Scientist: The target is a nucleotidyltransferase domain-containing protein from Chloroflexota: MNTVAHSMEEGHTADEFAPYIAGLVRRERARRRRMRQRATQALEAARAAADLLRRRYGATRVRLFGSVLHPERFHERSDVDLAVEGLAPQDYLSAWATVNGSGAEFEIDLVDPRDCSPYIWEAVEREGVEI

The starting nanobody, numbered sequentially along its chain, is: QVQLVETGGGLVQAGGSLRLSCAASGNVFAIKILGWYRQAPGKQRELVAAIDSSGNTAYADSVQGRFTISRDNAKNAVYLQMNSLTPEDTAVYFCNAKGAKHRYPGLEGDYWGQGTQVTVSS

The two are predicted to dock like this:
């Protein structure tokens, strides 16, 4: 006699899977909460970086763009993308190193409008948010 | 894809010097920033030094004046000369290569070597 077949005949299937389904839902809800909190933290980091870029490097315009503006695409490994104007070309690496200092939680990518693809620049012009 | 191979780690006395090397291979044309990071036990990985394709350099405050990053474009290699070492420099050192994902869509990448141990004894 198949013991598995007998157990299924007694209607245990739905009860057996309920804890599993609840666990999946709970994990997904927790993940979404973490990603929203992380996106908020990313915006705070972006604003702090923009202030530093203006204060220490003379940046004239700082715009946020990319995945941080689209929460459905933002994940744990997402960069914070900043388009930065007003820096001398030789200063971008130093500025990048400064904003990404020791212990930084988010990697901040700095885009120079004079040295980026037209595709990226069009995205910055269309969707970039002044910060 | 880009592969990075570090060499030059080891044990050295405080006050001593060590030179790390990292050879890059694969699609090296796409690399825009080469760098060294380090991670000590129980700490987050931190930037040590970086050099871009124009030869500009940047250093963490803790190593400024003691460490020198350089590159050899013909060999697709990056080097870290570490002088005046202290026990606080003890860490695993990682070579890193970053592409120009925002300059050349499809040429993305953030590539890491396996790391090389540097131990500075007092």
């Amino acid at each position: 006699m198949n013991t598995v077949a007998h157990s299924m005949e007694e209607g245990h299937t739905a009860d057996e899977f309920a804890p599993y389904i609840a666990g999946l839902v709970r994990r997904e809800r927790a993940r979404r909460r973490r990603m929203r909190q992380r996106a908020t933290q990313a915006l705070e980091a972006a604003r702090a970086a923009a202030d530093l870029l203006r204060r220490r490097y003379g940046a004239t315009r700082v715009r946020l763009f990319g995945s941080v503006l689209h929460p459905e695409r933002f994940h744990e490994r997402s960069d914070v993308d900043l388009a930065v104007e007003g820096l001398a070309p030789q200063d971008y690496l130093s500025a990048w190193a400064t904003v990404n200092g020791s212990g930084a939680e988010f990697e901040i990518d700095l885009v120079d409008p004079r040295d980026c693809s037209p595709y990226i620049w069009e995205a910055v012009e269309r969707e970039g948010v002044e910060i | 894809q880009v592969q990075l191979v570090e060499t030059g780690g080891g044990l050295v006395q405080a006050g001593g010097s060590l030179r790390l090397s990292c050879a890059a291979s694969g699609n090296v044309f796409a690399i825009k920033i080469l760098g060294w990071y380090r991670q000590a036990p129980g700490k987050q990985r931190e930037l040590v030094a970086a050099i871009d394709s124009s030869g500009n350099t940047a250093y963490a405050d803790s190593v400024q004046g003691r460490f020198t990053i350089s590159r050899d474009n013909a060999k697709n290699a990056v080097y870290l000369q570490m002088n005046s070492l202290t026990p606080e420099d003890t860490a695993v050192y990682f070579c890193n290569a970053k592409g120009a994902k925002h300059r050349y869509p499809g040429l993305e990448g953030d590539y890491w070597g396996q790391g090389t141990q540097v131990t500075v004894s007092s």

All structures and binding changes here are computed predictions, not experimental observations.

In the binder, CDR2's D52 rests against target L93, while CDR3's R103 touches target D115 and C116 and forms a salt bridge with D115. How is binding affected by D52T/R103K?

Colleague: Very negatively, in the predictions. No reliable bound arrangement emerges, so the starting design remains the reference. Lysine preserves the positive charge, which makes D52T the likelier suspect, but the mutations aren't separated here.

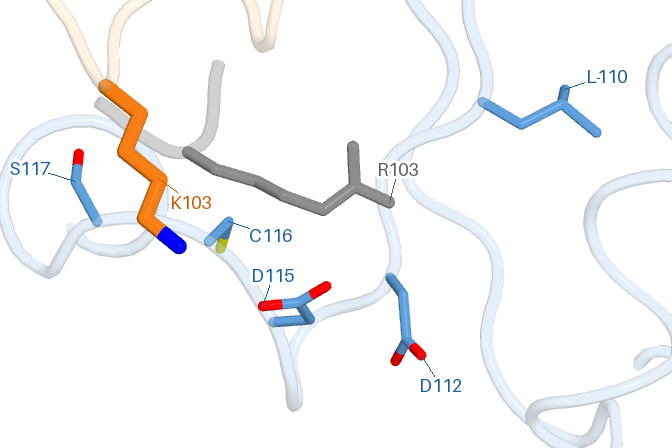
R103K, overlaid on the starting pose, near target D115 and C116, with the old side chain gray, the new one orange and target residues blue. In every panel, a dashed line is a polar contact in that particular model; some don't hold up in repeat predictions, and the text doesn't count them.

Scientist: Binder K98, in CDR3, lies against target W96 and pairs with E107, while binder D110 sits near that same negative charge. True or false: K98T/D110E would boost affinity.

Colleague: False; predicted affinity falls sharply. T98 makes no lasting contact, and E110 still places acid beside acid. Threonine probably lacks both the reach to cover W96 and the charge to offset E107.

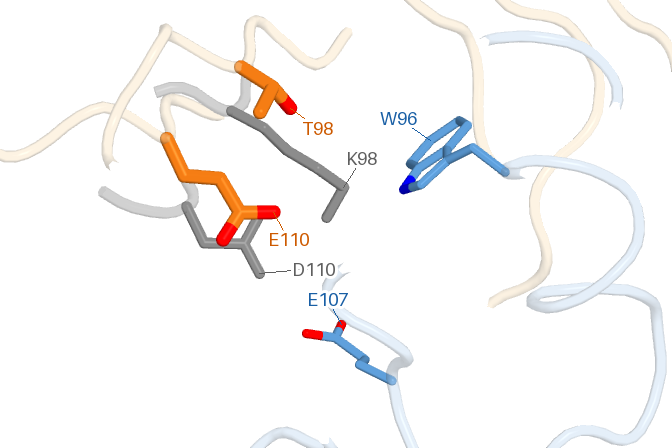
K98T/D110E with target W96 and E107.

Scientist: Binder A50, in CDR2, touches target L93. Does A50K impair binding?

Colleague: Yes, severely: the model no longer settles on a convincing complex. A long, charged side chain probably fits poorly where a methyl group met a hydrophobic helix face.

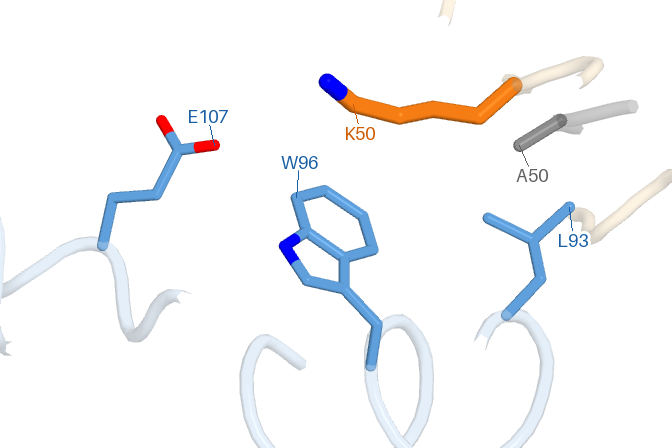
A50K with target L93, W96 and E107.

Scientist: CDR2's A58 also touches target L93, and binder R103 contacts target D115 and C116. How is binding affected by A58V/R103K?

Colleague: Positively, by prediction, and this becomes the reference. V58 reaches target S94 and A97 as well as L93, while K103 keeps the D115 salt bridge but leaves C116. Binder K32 also gains a hydrogen bond to target Y92. Valine plausibly fills space along the helix, though the credit belongs to the pair. Since R103K is tolerated here, suspicion about the first design shifts further toward D52T.

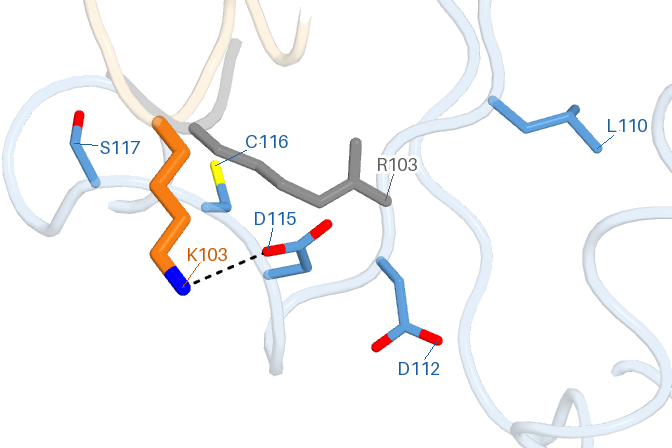
R103K with target L110, D112, D115, C116 and S117.

Scientist: In this reference, CDR3's K101 forms salt bridges with target D79, D81 and D109. True or false: K101G would raise affinity.

Colleague: False; modelled affinity goes down. Glycine only grazes D109, and neighbouring binder H102 loses a hydrogen bond to target S117. The acidic cluster probably needs a positive partner, and glycine may also loosen the loop.

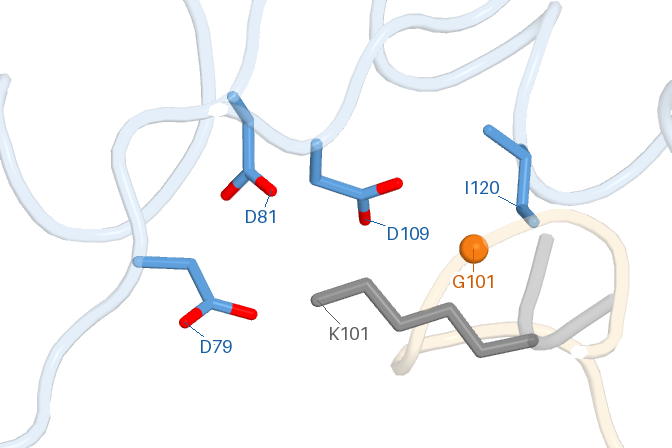
K101G with target D79, D81 and D109.

Scientist: CDR3's H102 nestles against target F65, V111 and I120 and hydrogen-bonds to D81, D109 and S117. Does H102Y impair binding?

Colleague: No; predicted binding is about level, and the reference stays. Tyrosine retains the hydrophobic contacts, the D81 bond and the backbone pairing with S117, but loses the D109 bond. Another polar ring seems able to do much the same job.

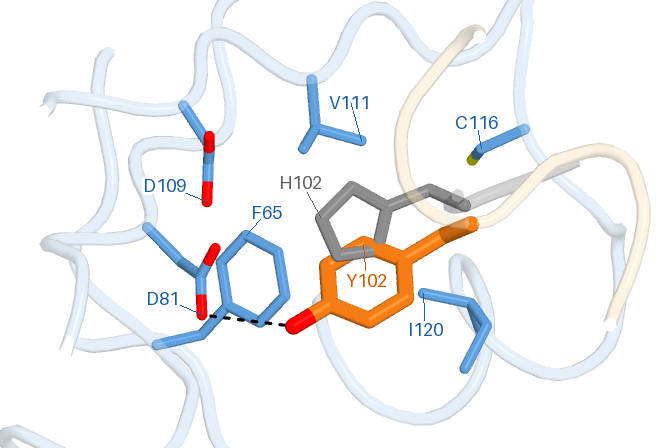
H102Y with target F65, D81, D109, V111 and I120.

Scientist: Take that same histidine, together with binder D52 beside target L93. How is binding affected by D52T/H102L?

Colleague: Very negatively; the prediction yields no dependable pose. Leucine cannot supply histidine's side-chain hydrogen bonds, but D52T also appeared in an earlier design with this result, so either mutation could be responsible.

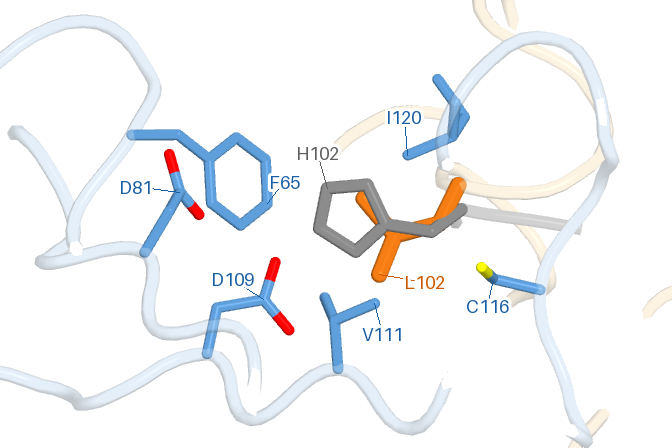
H102L with target F65, D81, D109, V111 and I120.

Scientist: CDR1's I33 contacts target L93 and W96, and binder V58 covers target L93, S94 and A97. True or false: I33L/V58Q would strengthen binding.

Colleague: False; computed affinity drops steeply. Both new residues touch the same partners as before, so the contacts don't explain it. A polar glutamine may suit this largely hydrophobic patch poorly, or leucine's shape may fit less well.

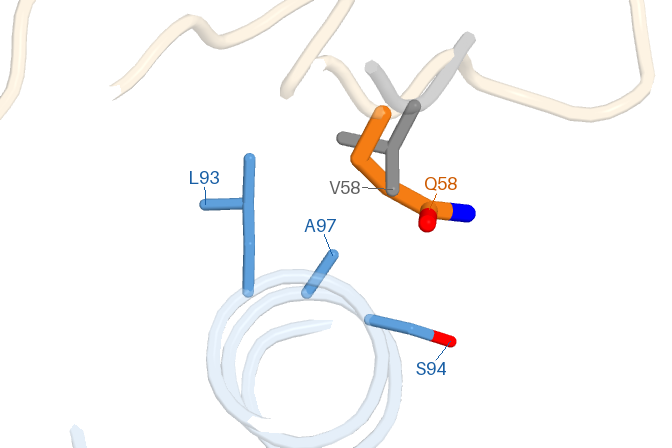
V58Q with target L93, S94 and A97.

Scientist: Binder G99, in CDR3, has no persistent contact with the target. Does G99L impair binding?

Colleague: No, it improves predicted binding and joins the reference. L99 makes no persistent contact either, and binder K32 loses a salt bridge to target D115, so the contacts offer no explanation. Replacing flexible glycine might steady the loop.

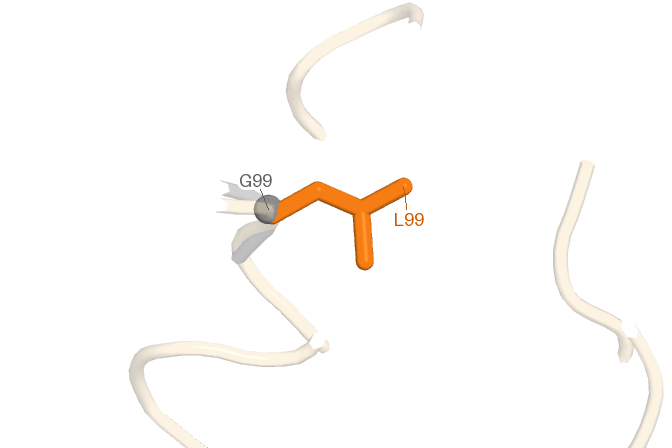
G99L, with no target residue close enough to be drawn.

Scientist: CDR2's N56 now only brushes target Q90 and L93, while binder K101 pairs with target D79 and D109. How is binding affected by N56Y/K101N?

Colleague: Negatively, according to the model. Y56 settles against Q90 and N101 hydrogen-bonds to D109, but the salt bridges disappear. Together with K101G, this suggests that the charge matters, although the tyrosine's own effect is unknown.

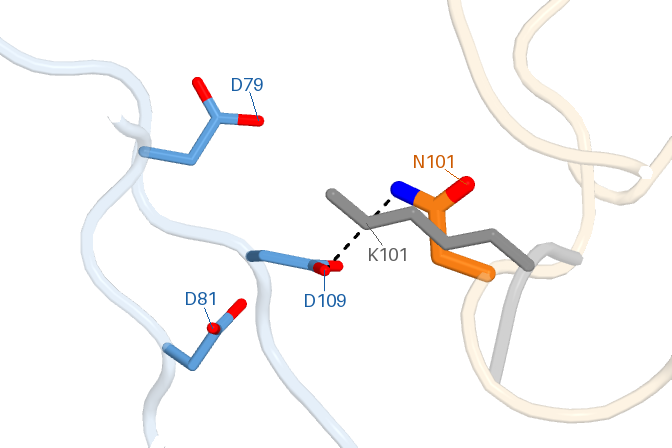
K101N with target D79, D81 and D109.

Scientist: Binder K98 contacts target W96 and E107, and CDR3's P105 leans on target S117. True or false: K98R/P105L would increase affinity.

Colleague: False; expected affinity falls a long way. R98 keeps both partners, but L105 loses its contact. Binder H102 also slips off target F65, and binder K103 no longer rests against target D115. Losing proline's rigidity may reshape the loop, though the bulkier arginine could contribute.

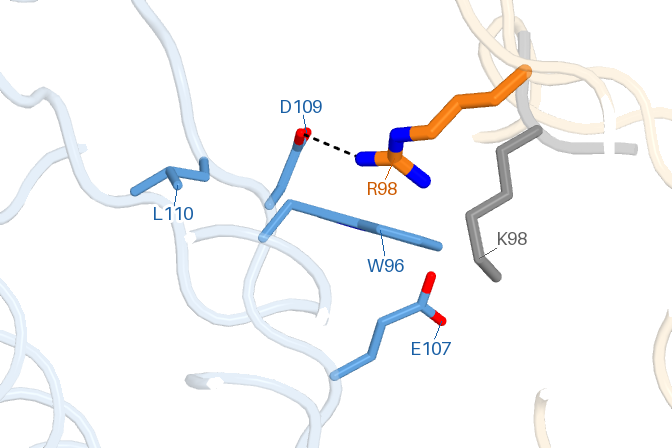
K98R with target W96, E107, D109 and L110.

Scientist: Binder H102 sits among target F65, V111 and I120, bonding to D81 and D109, while binder K103 pairs with target D115. Does H102W/K103S impair binding?

Colleague: Yes, predicted binding is weaker. Tryptophan keeps the hydrophobic contacts and the D109 bond but loses the D81 bond. Serine hydrogen-bonds to D115 in place of the salt bridge. Either the larger ring or the missing charge could account for the cost.

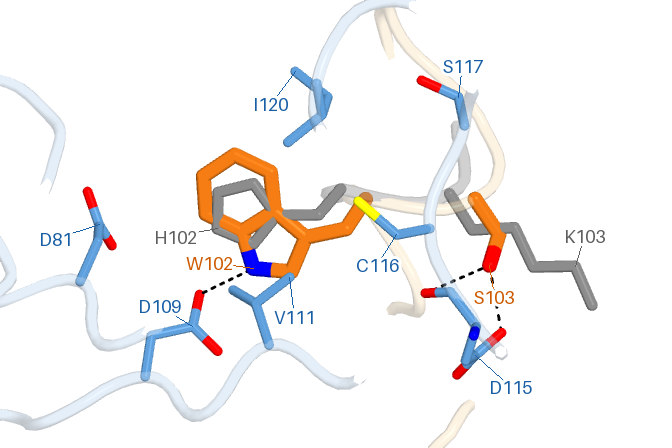
H102W/K103S with target D81, D109, V111, D115, C116, S117 and I120.

Scientist: With binder D52 still against target L93 and binder H102 in its pocket, how is binding affected by D52W/H102R?

Colleague: Very negatively, with no trustworthy complex predicted. Tryptophan may crowd the helix, and arginine may fit the pocket badly despite the nearby acids. Every design that changes D52 loses its pose, but each carries a second mutation.

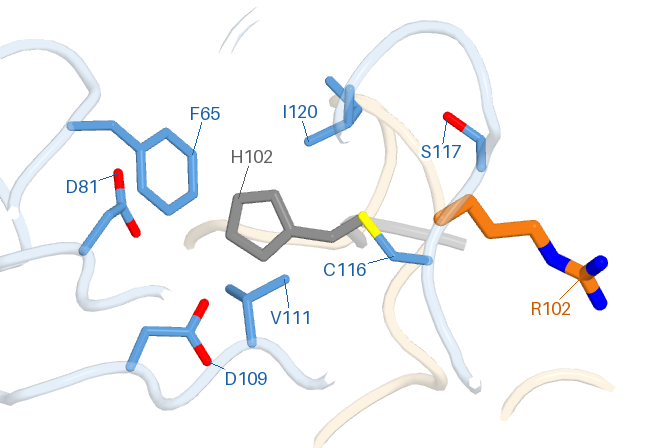
H102R, overlaid on the reference pose, with target F65, D81, D109, V111 and I120.

Scientist: Binder I33 touches target L93 and W96, while CDR3's A100 has no stable contact. True or false: I33Y/A100N would boost affinity.

Colleague: True, predicted affinity goes up, and both mutations enter the reference. Y33 keeps L93 and W96, and N100 hydrogen-bonds to the side chain and backbone of target D115. Binder K101 regains its salt bridge to target D81, although binder K32 and L47 leave target Y92 and W96, respectively. The new hydrogen bonds and a broader ring against the helix could both help.

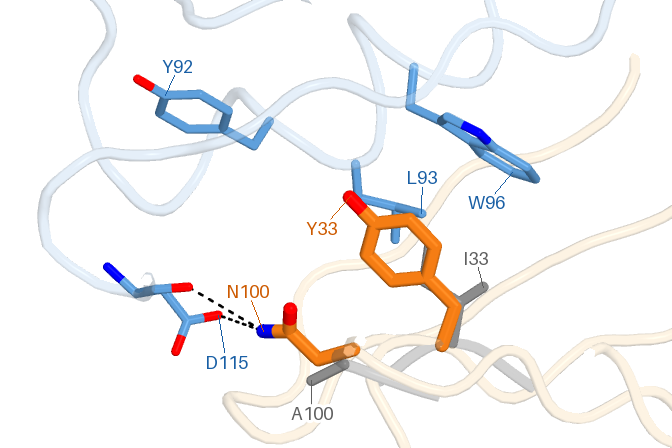
I33Y/A100N with target Y92, L93, W96 and D115.

Scientist: Binder D110, in CDR3, still sits near the like charge of target E107. Does D110S impair binding?

Colleague: No; modelled binding is essentially unchanged, so the reference stands. Serine removes the like-charge pairing but makes no lasting contact, and binder H102 loses a hydrogen bond to target S117. Any repulsion may be mild, or its relief offset.

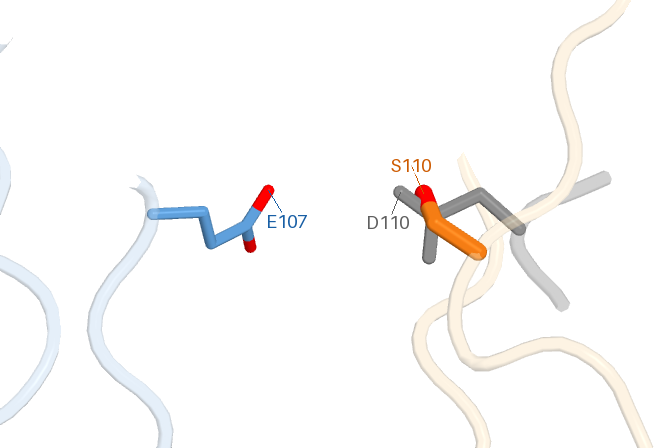
D110S with target E107.

Scientist: Which design is best overall?

Colleague: The one carrying I33Y/A58V/G99L/A100N/R103K, which has a confidently modelled interface and is predicted to bind far better than the start: QVQLVETGGGLVQAGGSLRLSCAASGNVFAIKYLGWYRQAPGKQRELVAAIDSSGNTVYADSVQGRFTISRDNAKNAVYLQMNSLTPEDTAVYFCNAKLNKHKYPGLEGDYWGQGTQVTVSS

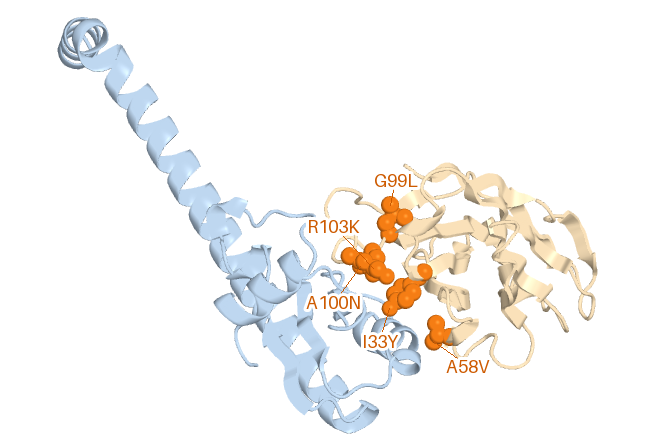
The final complex, with the target pale blue, the binder pale orange and side chains that differ from the start as orange spheres.

Scientist: So what does this target want from a binder?

Colleague: The predictions favor hydrophobic cover for the target helix bearing L93, W96 and A97, supplied by binder Y33 and V58. They also favor positive side chains facing the target's acids: binder K98 at E107, K101 at D79 and D81, K103 at D115, and K32 at D109. Binder N100 adds hydrogen bonds to target D115. Binder position 102 suits a polar ring, histidine or tyrosine, that can meet target F65, V111 and I120 while bonding to D81. Leucine at binder position 99 helps, perhaps through loop shape.

They disfavor lysine at binder position 50 and removing K101's charge. On less direct evidence, from paired mutations, they also favor keeping binder D52, K98 and P105 and avoiding glutamine at position 58.